# Design review: a minibinder against a Nocardia WhiB family regulator

The binder covers a surface of loops and adjoining helices on a WhiB family transcriptional regulator from Nocardia. One loop presents phenylalanine, proline and alanine in a row. Elsewhere on the surface are a histidine, a proline-glycine-proline loop and scattered charged side chains.

Target sequence: MNRRQFLAAVLCRPNMAAYFPAEPIGPDRDQAAAEPLNQCRDRCPVRAECARDALRRGVTHGLVAGMDLGPGPEPLPGALEVLRRIATV

Starting binder, 94 residues: MSEIEKLKEKVKKQLKEAIKKNPDIDEEEFFSKNVKISPSKFKGKKIVVAVLYSKDLDFVTNILKYLKKKNKVEADLEINEENLPIALTLWIFP

The predicted pose of the binder on its target:
């Protein structure tokens, strides 16, 4: 899949702001994150490619490929391991 | 008022001041629609997290510079594949 095909397939691109909730870990964050995470998990055709791209770029927070990395500045414990598994197809 | 709530209110005021420096932007509207500020924790310590959603690189860069002059700040700028900003995240430490 080339870069242009990847970008055309991502479902989050029209609403990228929703993928960076500011709330701390807890119920308010879970509510804000629910739809973006479900979109990645259930509907996104390029979830694994998105995870690979995020790992390559060193993303440390926000909602990525159906995974909540947390509010930052560092990812939640174990979150990158899950993201790497998603990235392996 | 707790120390973290004092920091949050200080940061909120500073963000509004920084946004007002751009004459092309309605500060009240931008702040209400495009800025989120929350208390948070990092390594057991209370911090403030602010997220600004904007496509304007110069604008977000100027806001970051203003906040860094007045606070202990770490930042991340998420950009899209066309090199346009999506979100500026600020971690402000007491």
């Amino acid at each position: 899949m080339n870069r242009r095909q990847f970008l055309a397939a991502v479902l989050c691109r029209p609403n990228m702001a929703a993928y960076f909730p500011a709330e701390p870990i807890g119920p308010d964050r879970d509510q804000a994150a629910a739809e973006p995470l479900n979109q990645c998990r259930d509907r996104c055709p390029v979830r694994a490619e998105c995870a690979r791209d995020a790992l390559r770029r060193g993303v440390t927070h926000g909602l990525v490929a159906g995974m909540d990395l947390g509010p930052g500045p560092e990812p939640l414990p174990g979150a990158l391991e899950v993201l790497r598994r998603i990235a392996t197809v | 008022m707790s120390e973290i709530e004092k920091l949050k209110e200080k940061v909120k005021k500073q963000l509004k001041e920084a946004i007002k420096k751009n004459p092309d932007i309605d500060e009240e509207e931008f702040f209400s629609k495009n800025v989120k500020i929350s208390p948070s924790k990092f390594k057991g310590k209370k911090i403030v997290v602010a997220v600004l959603y904007s496509k304007d690189l110069d604008f977000v860069t100027n806001i970051l510079k203003y906040l860094k002059k007045k606070n202990k700040v770490e930042a991340d700028l998420e950009i899209n594949e066309e090199n346009l900003p999506i979100a500026l995240t600020l971690w402000i430490f007491p």

The binder meets this surface mainly through four strands. S38 on strand 1 and V49 and V51 on strand 2 gather around target A22. Strand 3 reaches target F20, R57 and H61, while strand 4 extends from target M16 to target P73.

All structures here are predictions, and every change in binding is computed from them rather than measured. Each step modifies the baseline, meaning the best design so far. Residues belong to the binder unless marked as the target's.

## Strands 3 and 4 and their connecting loop

Step 1, E82I/A87V, likely favors complex formation. In the loop, E82 has no stable partner, whereas I82 grazes target L7. On strand 4, V87 rests against target F20 as alanine does, but with more nonpolar surface. L84 also meets target R13, and I86 leaves target M16. Better hydrophobic coverage may explain the gain, though neither substitution can be credited alone. Both enter the baseline.

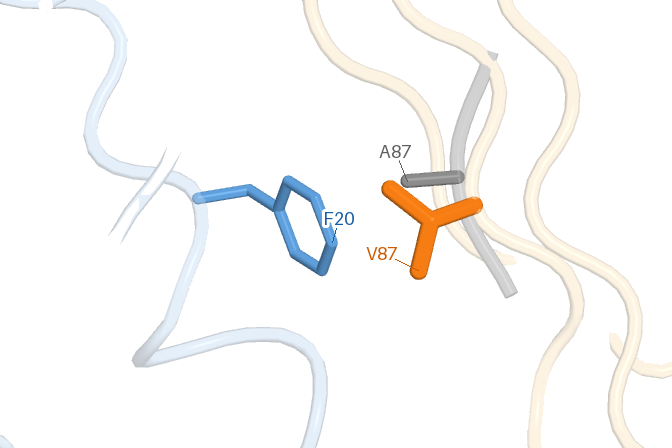
A87V beside target F20, with the old side chain in gray, the new one in orange and the target in blue. In every panel, a dashed line is a polar contact in that particular model; the text goes by what most predictions agree on, which may be fewer bonds.

With N80D installed in step 2, the design is predicted to be a superior binder. N80, on strand 3, only brushes target M16, while D80 lies against target R13 and forms a salt bridge with it. The two side chains are nearly the same size, so the added negative charge is the likely cause. D80 is carried forward.

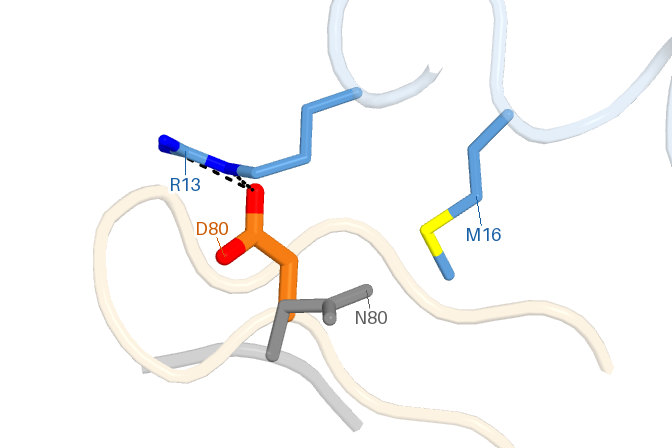
N80D with target R13 and M16.

## Around target A22, H61 and P73

In step 3, the V49Y variant's modelled hold on the target is far looser than the baseline's. Tyrosine on strand 2 still contacts target A22, but V51 loses that residue, and E78 and D80 no longer pack against target F20 and R13, respectively. The ring is probably too bulky for this spot and displaces the sheet. V49 stays.

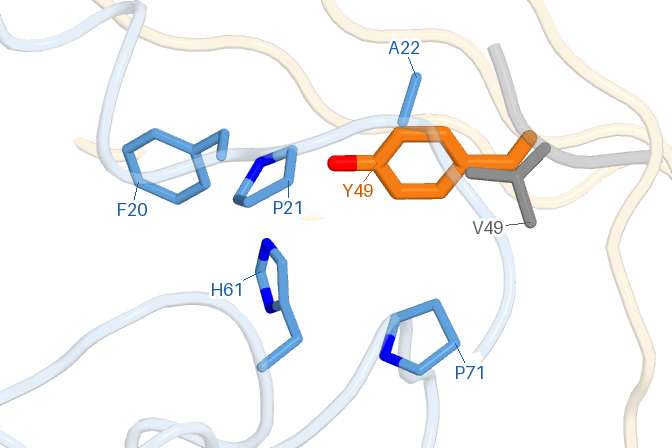
V49Y among target F20, P21, A22, H61 and P71.

Step 4 makes D76N, and predicted affinity stays about level with the baseline. Either side chain sits against target H61 from strand 3, which suggests that this contact does not need a charge. D76 is retained.

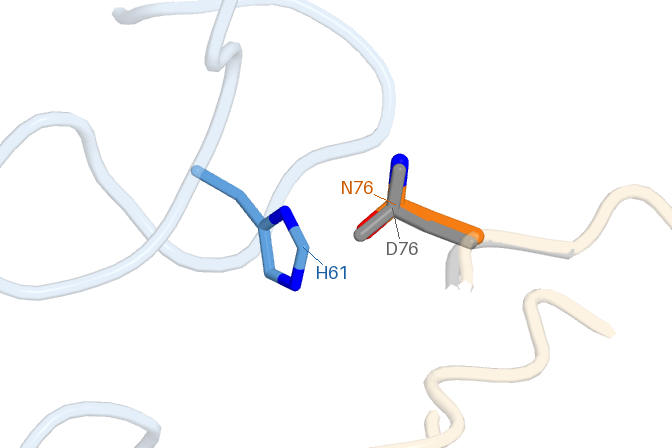
D76N beside target H61.

Step 5, W91R, likely disfavors complex formation strongly. On strand 4, W91 spans target H61, G72 and P73 and hydrogen-bonds to the backbone of target P71. The arginine variant cannot be placed reliably, so its contacts are unknown. A flexible, charged chain presumably cannot replace the broad, flat indole against this loop. W91 stays.

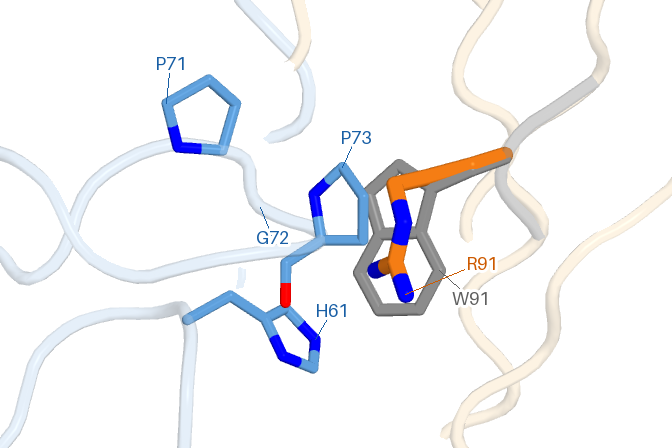
W91R laid onto the baseline's pose, with target H61, P71, G72 and P73.

## The sheet against the target loops

With K36R/Y53E installed in step 6, the design is expected to be an inferior binder. In the baseline, K36 on strand 1 hydrogen-bonds to the backbone of target A17 and F20 and leans on target A22. R36 keeps only a faint touch on the last of these. E53, on strand 2, preserves the tyrosine's contact with target A17, and the hydrogen bond to target H61 passes from T89 to D76. Losing the lysine's bonds is a plausible cause, but E53 may contribute. Neither is kept.

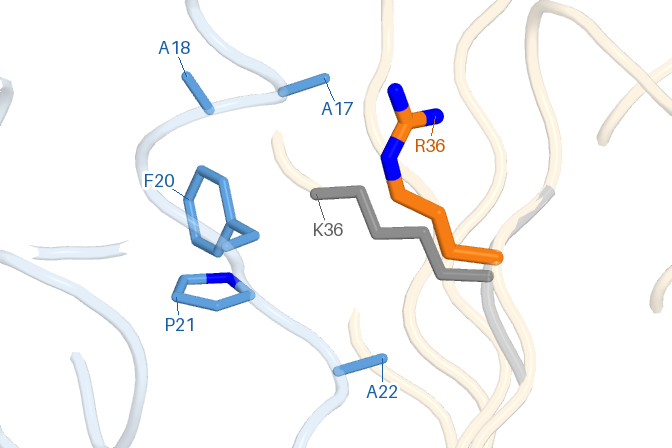
K36R with target A17, A18, F20, P21 and A22.

Step 7 brings S38M/F42H to strand 1, and the computed hold on the target is much looser. M38 keeps the serine's contact with target A22 and adds target E23, while H42 lies against target P73 and E74 as phenylalanine does. These contacts do not explain so large a loss. The baseline stands.

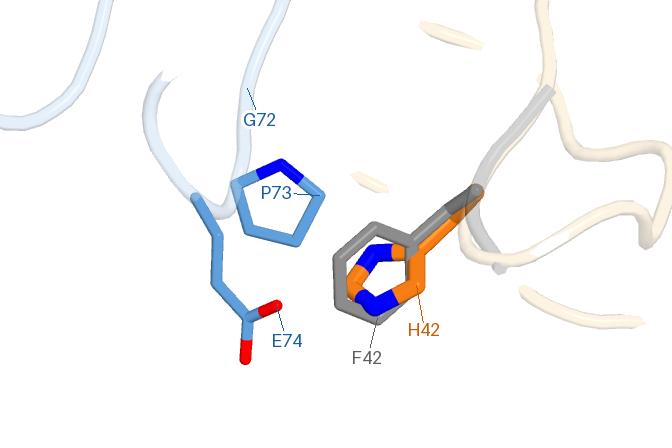
F42H beside target G72, P73 and E74.

In step 8, the V51G/T89S variant's predicted affinity sinks far below the baseline. V51 on strand 2 normally touches target A22, and T89 on strand 4 both contacts and hydrogen-bonds to target H61. No dependable arrangement emerges for the variant. Both substitutions remove beta branching, which could cost packing and strand stability, but their effects cannot be separated. Both are dropped.

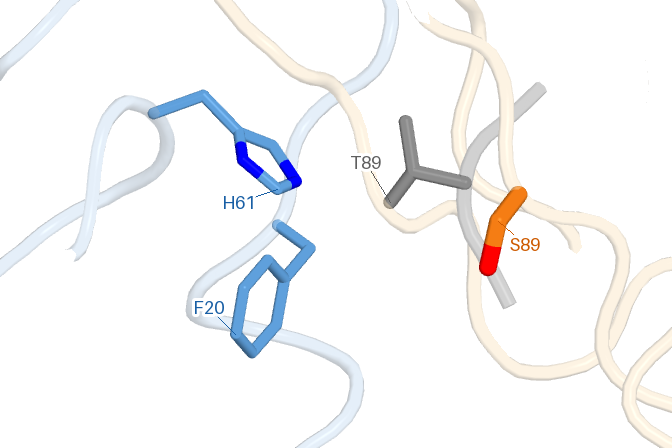
T89S superimposed on the baseline's pose, with target F20 and H61.

Step 9, Y53F, likely leaves complex formation about unchanged. Phenylalanine keeps the contact with target A17 and adds target F20. L84 picks up target M16, while V51 loses target A22 and E78 loses target F20. The tyrosine hydroxyl appears dispensable in this baseline, but removing it offers no clear gain, so Y53 remains.

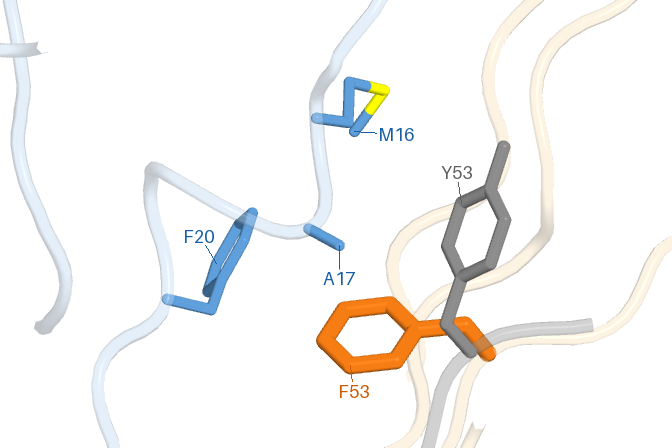
Y53F with target M16, A17 and F20.

## Target R13 and the stretch from target A22 to P24

With P39D/D80N installed in step 10, the design is predicted to be a poorer binder. Position 39 on strand 1 only skims target P24 with either side chain. Returning to N80 removes the packing and salt bridge with target R13, and E78 comes off target F20. This agrees with step 2, although replacing the proline may have its own cost. The pair is discarded.

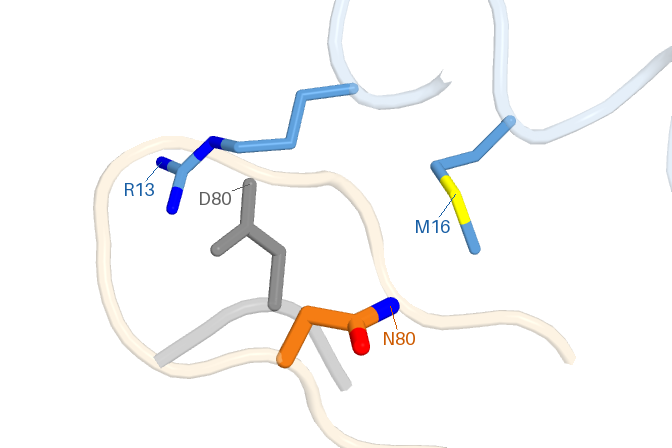
D80N with target R13 and M16.

In step 11, the S38K variant's modelled hold is neither clearly firmer nor looser than the baseline's. Lysine maintains the contact with target A22 and extends to target E23 without forming a salt bridge. There seems to be room for a long, flexible side chain here, but little reward. S38 stays.

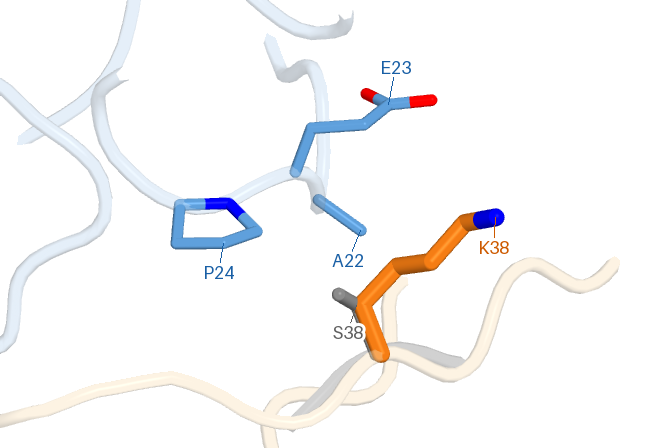
S38K beside target A22, E23 and P24.

Step 12 makes V51A/D76T, and computed affinity falls far below the baseline. Where valine sits against target A22, alanine scarcely reaches target F20 and A22. T76 still meets target H61. K36 loses its bonds to the backbone of target A17 and F20, although Y53 gains one to the latter. As in step 8, shrinking V51 may leave the loop poorly supported, but neither step tests this alone. The baseline is unchanged.

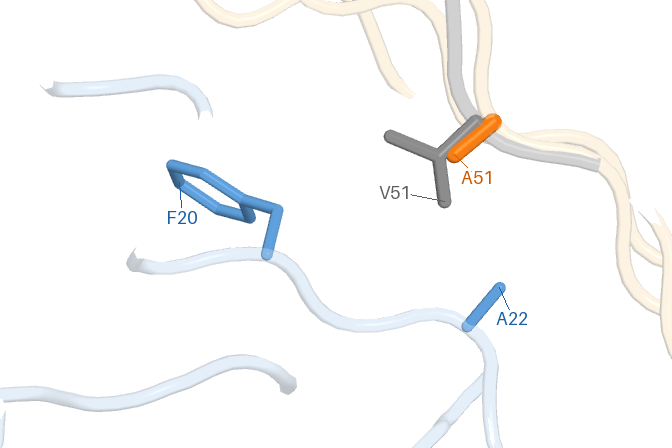
V51A with target F20 and A22.

## Target P73 and the acidic side of the binder

Step 13, F42A/E81Y, likely disfavors complex formation. Alanine retains the contact with target P73 but loses the ring's reach to target E74. In the loop after strand 3, Y81 trades a salt bridge with target R3 for glancing contact with target R3 and L7. Either loss could account for the result, and neither substitution is adopted.

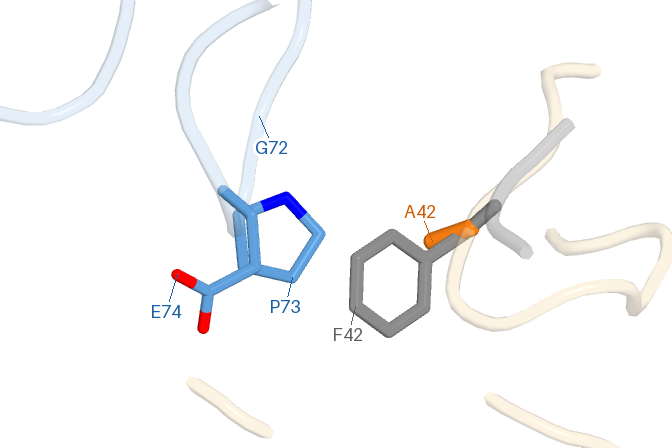
F42A beside target G72, P73 and E74.

With F42H/E78Q installed in step 14, the design is expected to bind less well. H42 again preserves contact with target P73 and E74. On strand 3, Q78 keeps target F20 but gives up target M16 and the salt bridge to target R57. D80 also disengages from target R13, while Y53 gains hydrogen bonds to the backbone of target A17 and F20. The cost may lie in the lost charge pairing, the more polar ring at 42, or both. The pair is dropped.

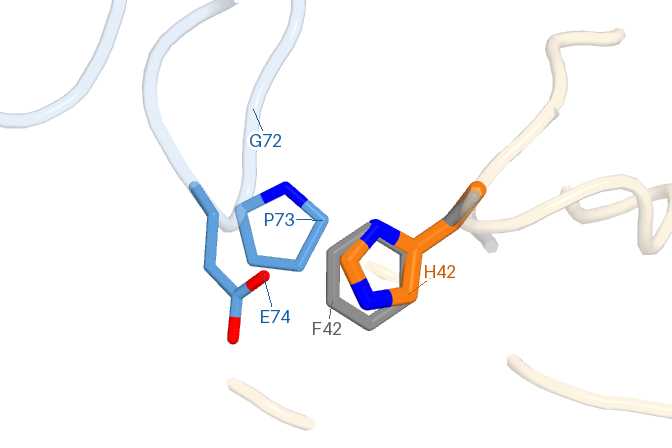
F42H with target G72, P73 and E74.

## Polar contacts along strands 1 and 3

In step 15, the S38T/D76E variant's predicted hold is far looser than the baseline's. T38 still touches target A22, and E76 stays against target H61 while adding hydrogen bonds to target T60 and H61. K36, however, loses its bond to the backbone of target F20. The longer acid or the newly branched threonine may shift the sheet enough to outweigh the new bonds. Neither is kept.

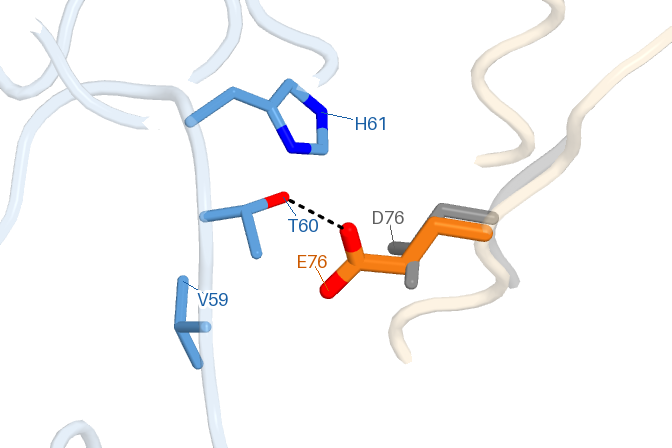
D76E with target V59, T60 and H61.

Step 16 makes K36L, and expected affinity sinks far below the baseline. The leucine side chain cannot donate hydrogen bonds to the backbone of target A17 and F20, and it only grazes target F20 and A22. This single substitution isolates the importance of K36. Together with step 6, it suggests that lysine's reach and compact ammonium tip suit these backbone carbonyls. K36 stays.

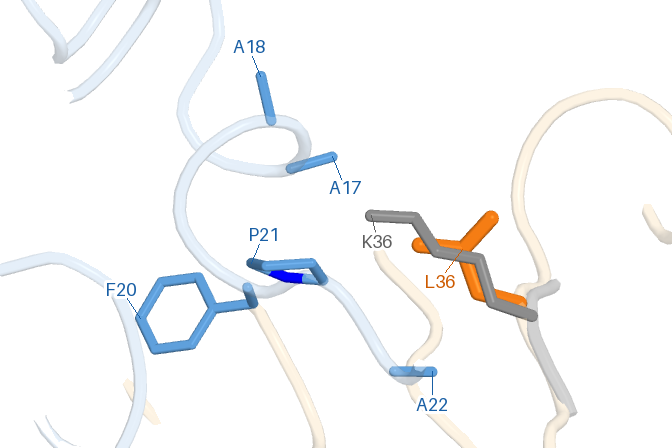
K36L among target A17, A18, F20, P21 and A22.

Step 17, D80R/P85Y, likely works against complex formation. R80 loses the salt bridge to target R13 and settles on target M16, placing its positive charge near target R57. On strand 4, Y85 loses the proline's slight contact with target M16. E78 leaves target F20, while Y53 gains bonds to the backbone of target A17 and F20. Charge reversal near target arginines is the readiest explanation, though P85Y may share the cost. Both are discarded.

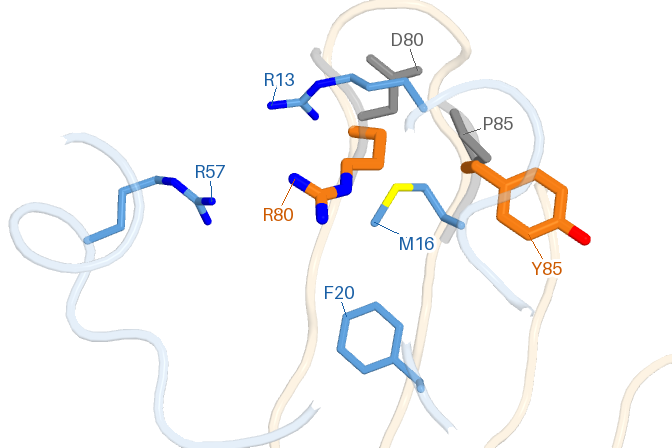
D80R/P85Y with target R13, M16, F20 and R57.

With E78Y installed in step 18, the design is predicted to be a roughly equivalent binder. Tyrosine covers target M16 and F20 as glutamate does. The salt bridge to target R57 disappears, but the backbone of I79 now hydrogen-bonds to that arginine, which may compensate. E78 remains.

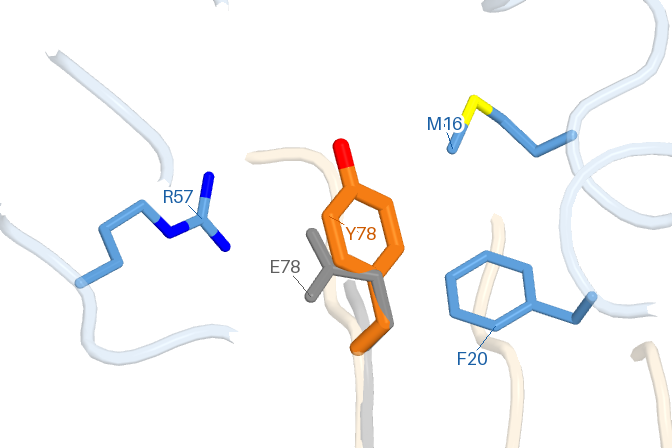
E78Y with target M16, F20 and R57.

In step 19, the S40N variant's modelled hold on the target is firmer than the baseline's. S40, on strand 1, hardly reaches target P24 and P71. Asparagine rests against both prolines and hydrogen-bonds to the backbone of target A22. Its extra length appears to fill a gap between the two loops while bringing an amide within bonding range. N40 is carried forward.

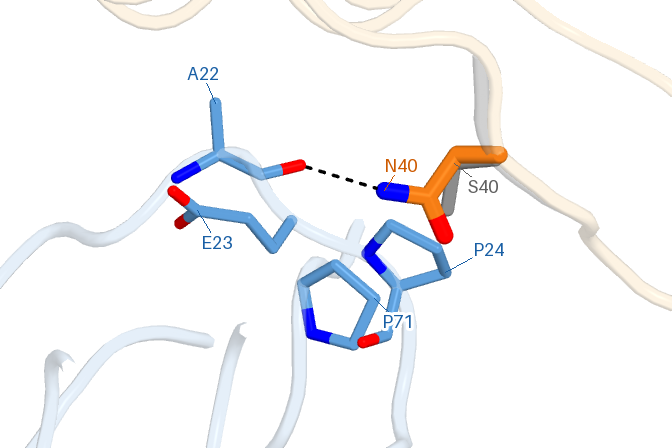
S40N with target A22, E23, P24 and P71.

## The whole interface

The best design is S40N/N80D/E82I/A87V. It is predicted to bind far better than the starting design, and its interface is modelled with confidence.

Final sequence: MSEIEKLKEKVKKQLKEAIKKNPDIDEEEFFSKNVKISPNKFKGKKIVVAVLYSKDLDFVTNILKYLKKKNKVEADLEIDEINLPIVLTLWIFP

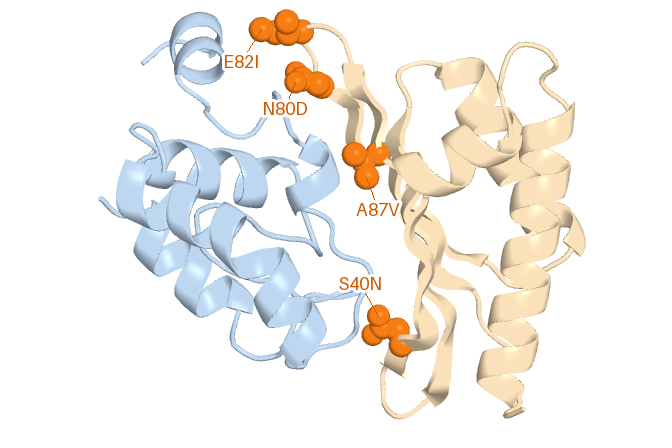
The final complex, with the target in pale blue, the binder in pale orange and the S40N/N80D/E82I/A87V side chains as orange spheres.

The predictions favor a closely fitted sheet that hydrogen-bonds to the target's exposed backbone. The clearest preferences are lysine at 36 for target A17 and F20, asparagine at 40 for target A22, and tryptophan at 91 across target H61 and P71 to P73. Single substitutions also support a compact valine at 49 and aspartate at 80 opposite target R13.

Paired substitutions give less certain support to valine at 51 and 87, threonine at 89, phenylalanine at 42, glutamate at 81 and isoleucine at 82. There is some freedom at 38, 53, 76 and 78, where S38K, Y53F, D76N and E78Y are each predicted to be about neutral.

The predictions argue against a bulky ring at 49, leucine at 36 and arginine at 91. More tentatively, they discourage shrinking 51, replacing the nonpolar ring at 42, lengthening 76 or placing a positive charge at 80. Added contacts look most promising when they preserve the packing around target A22 and the bonds from K36 to the target backbone.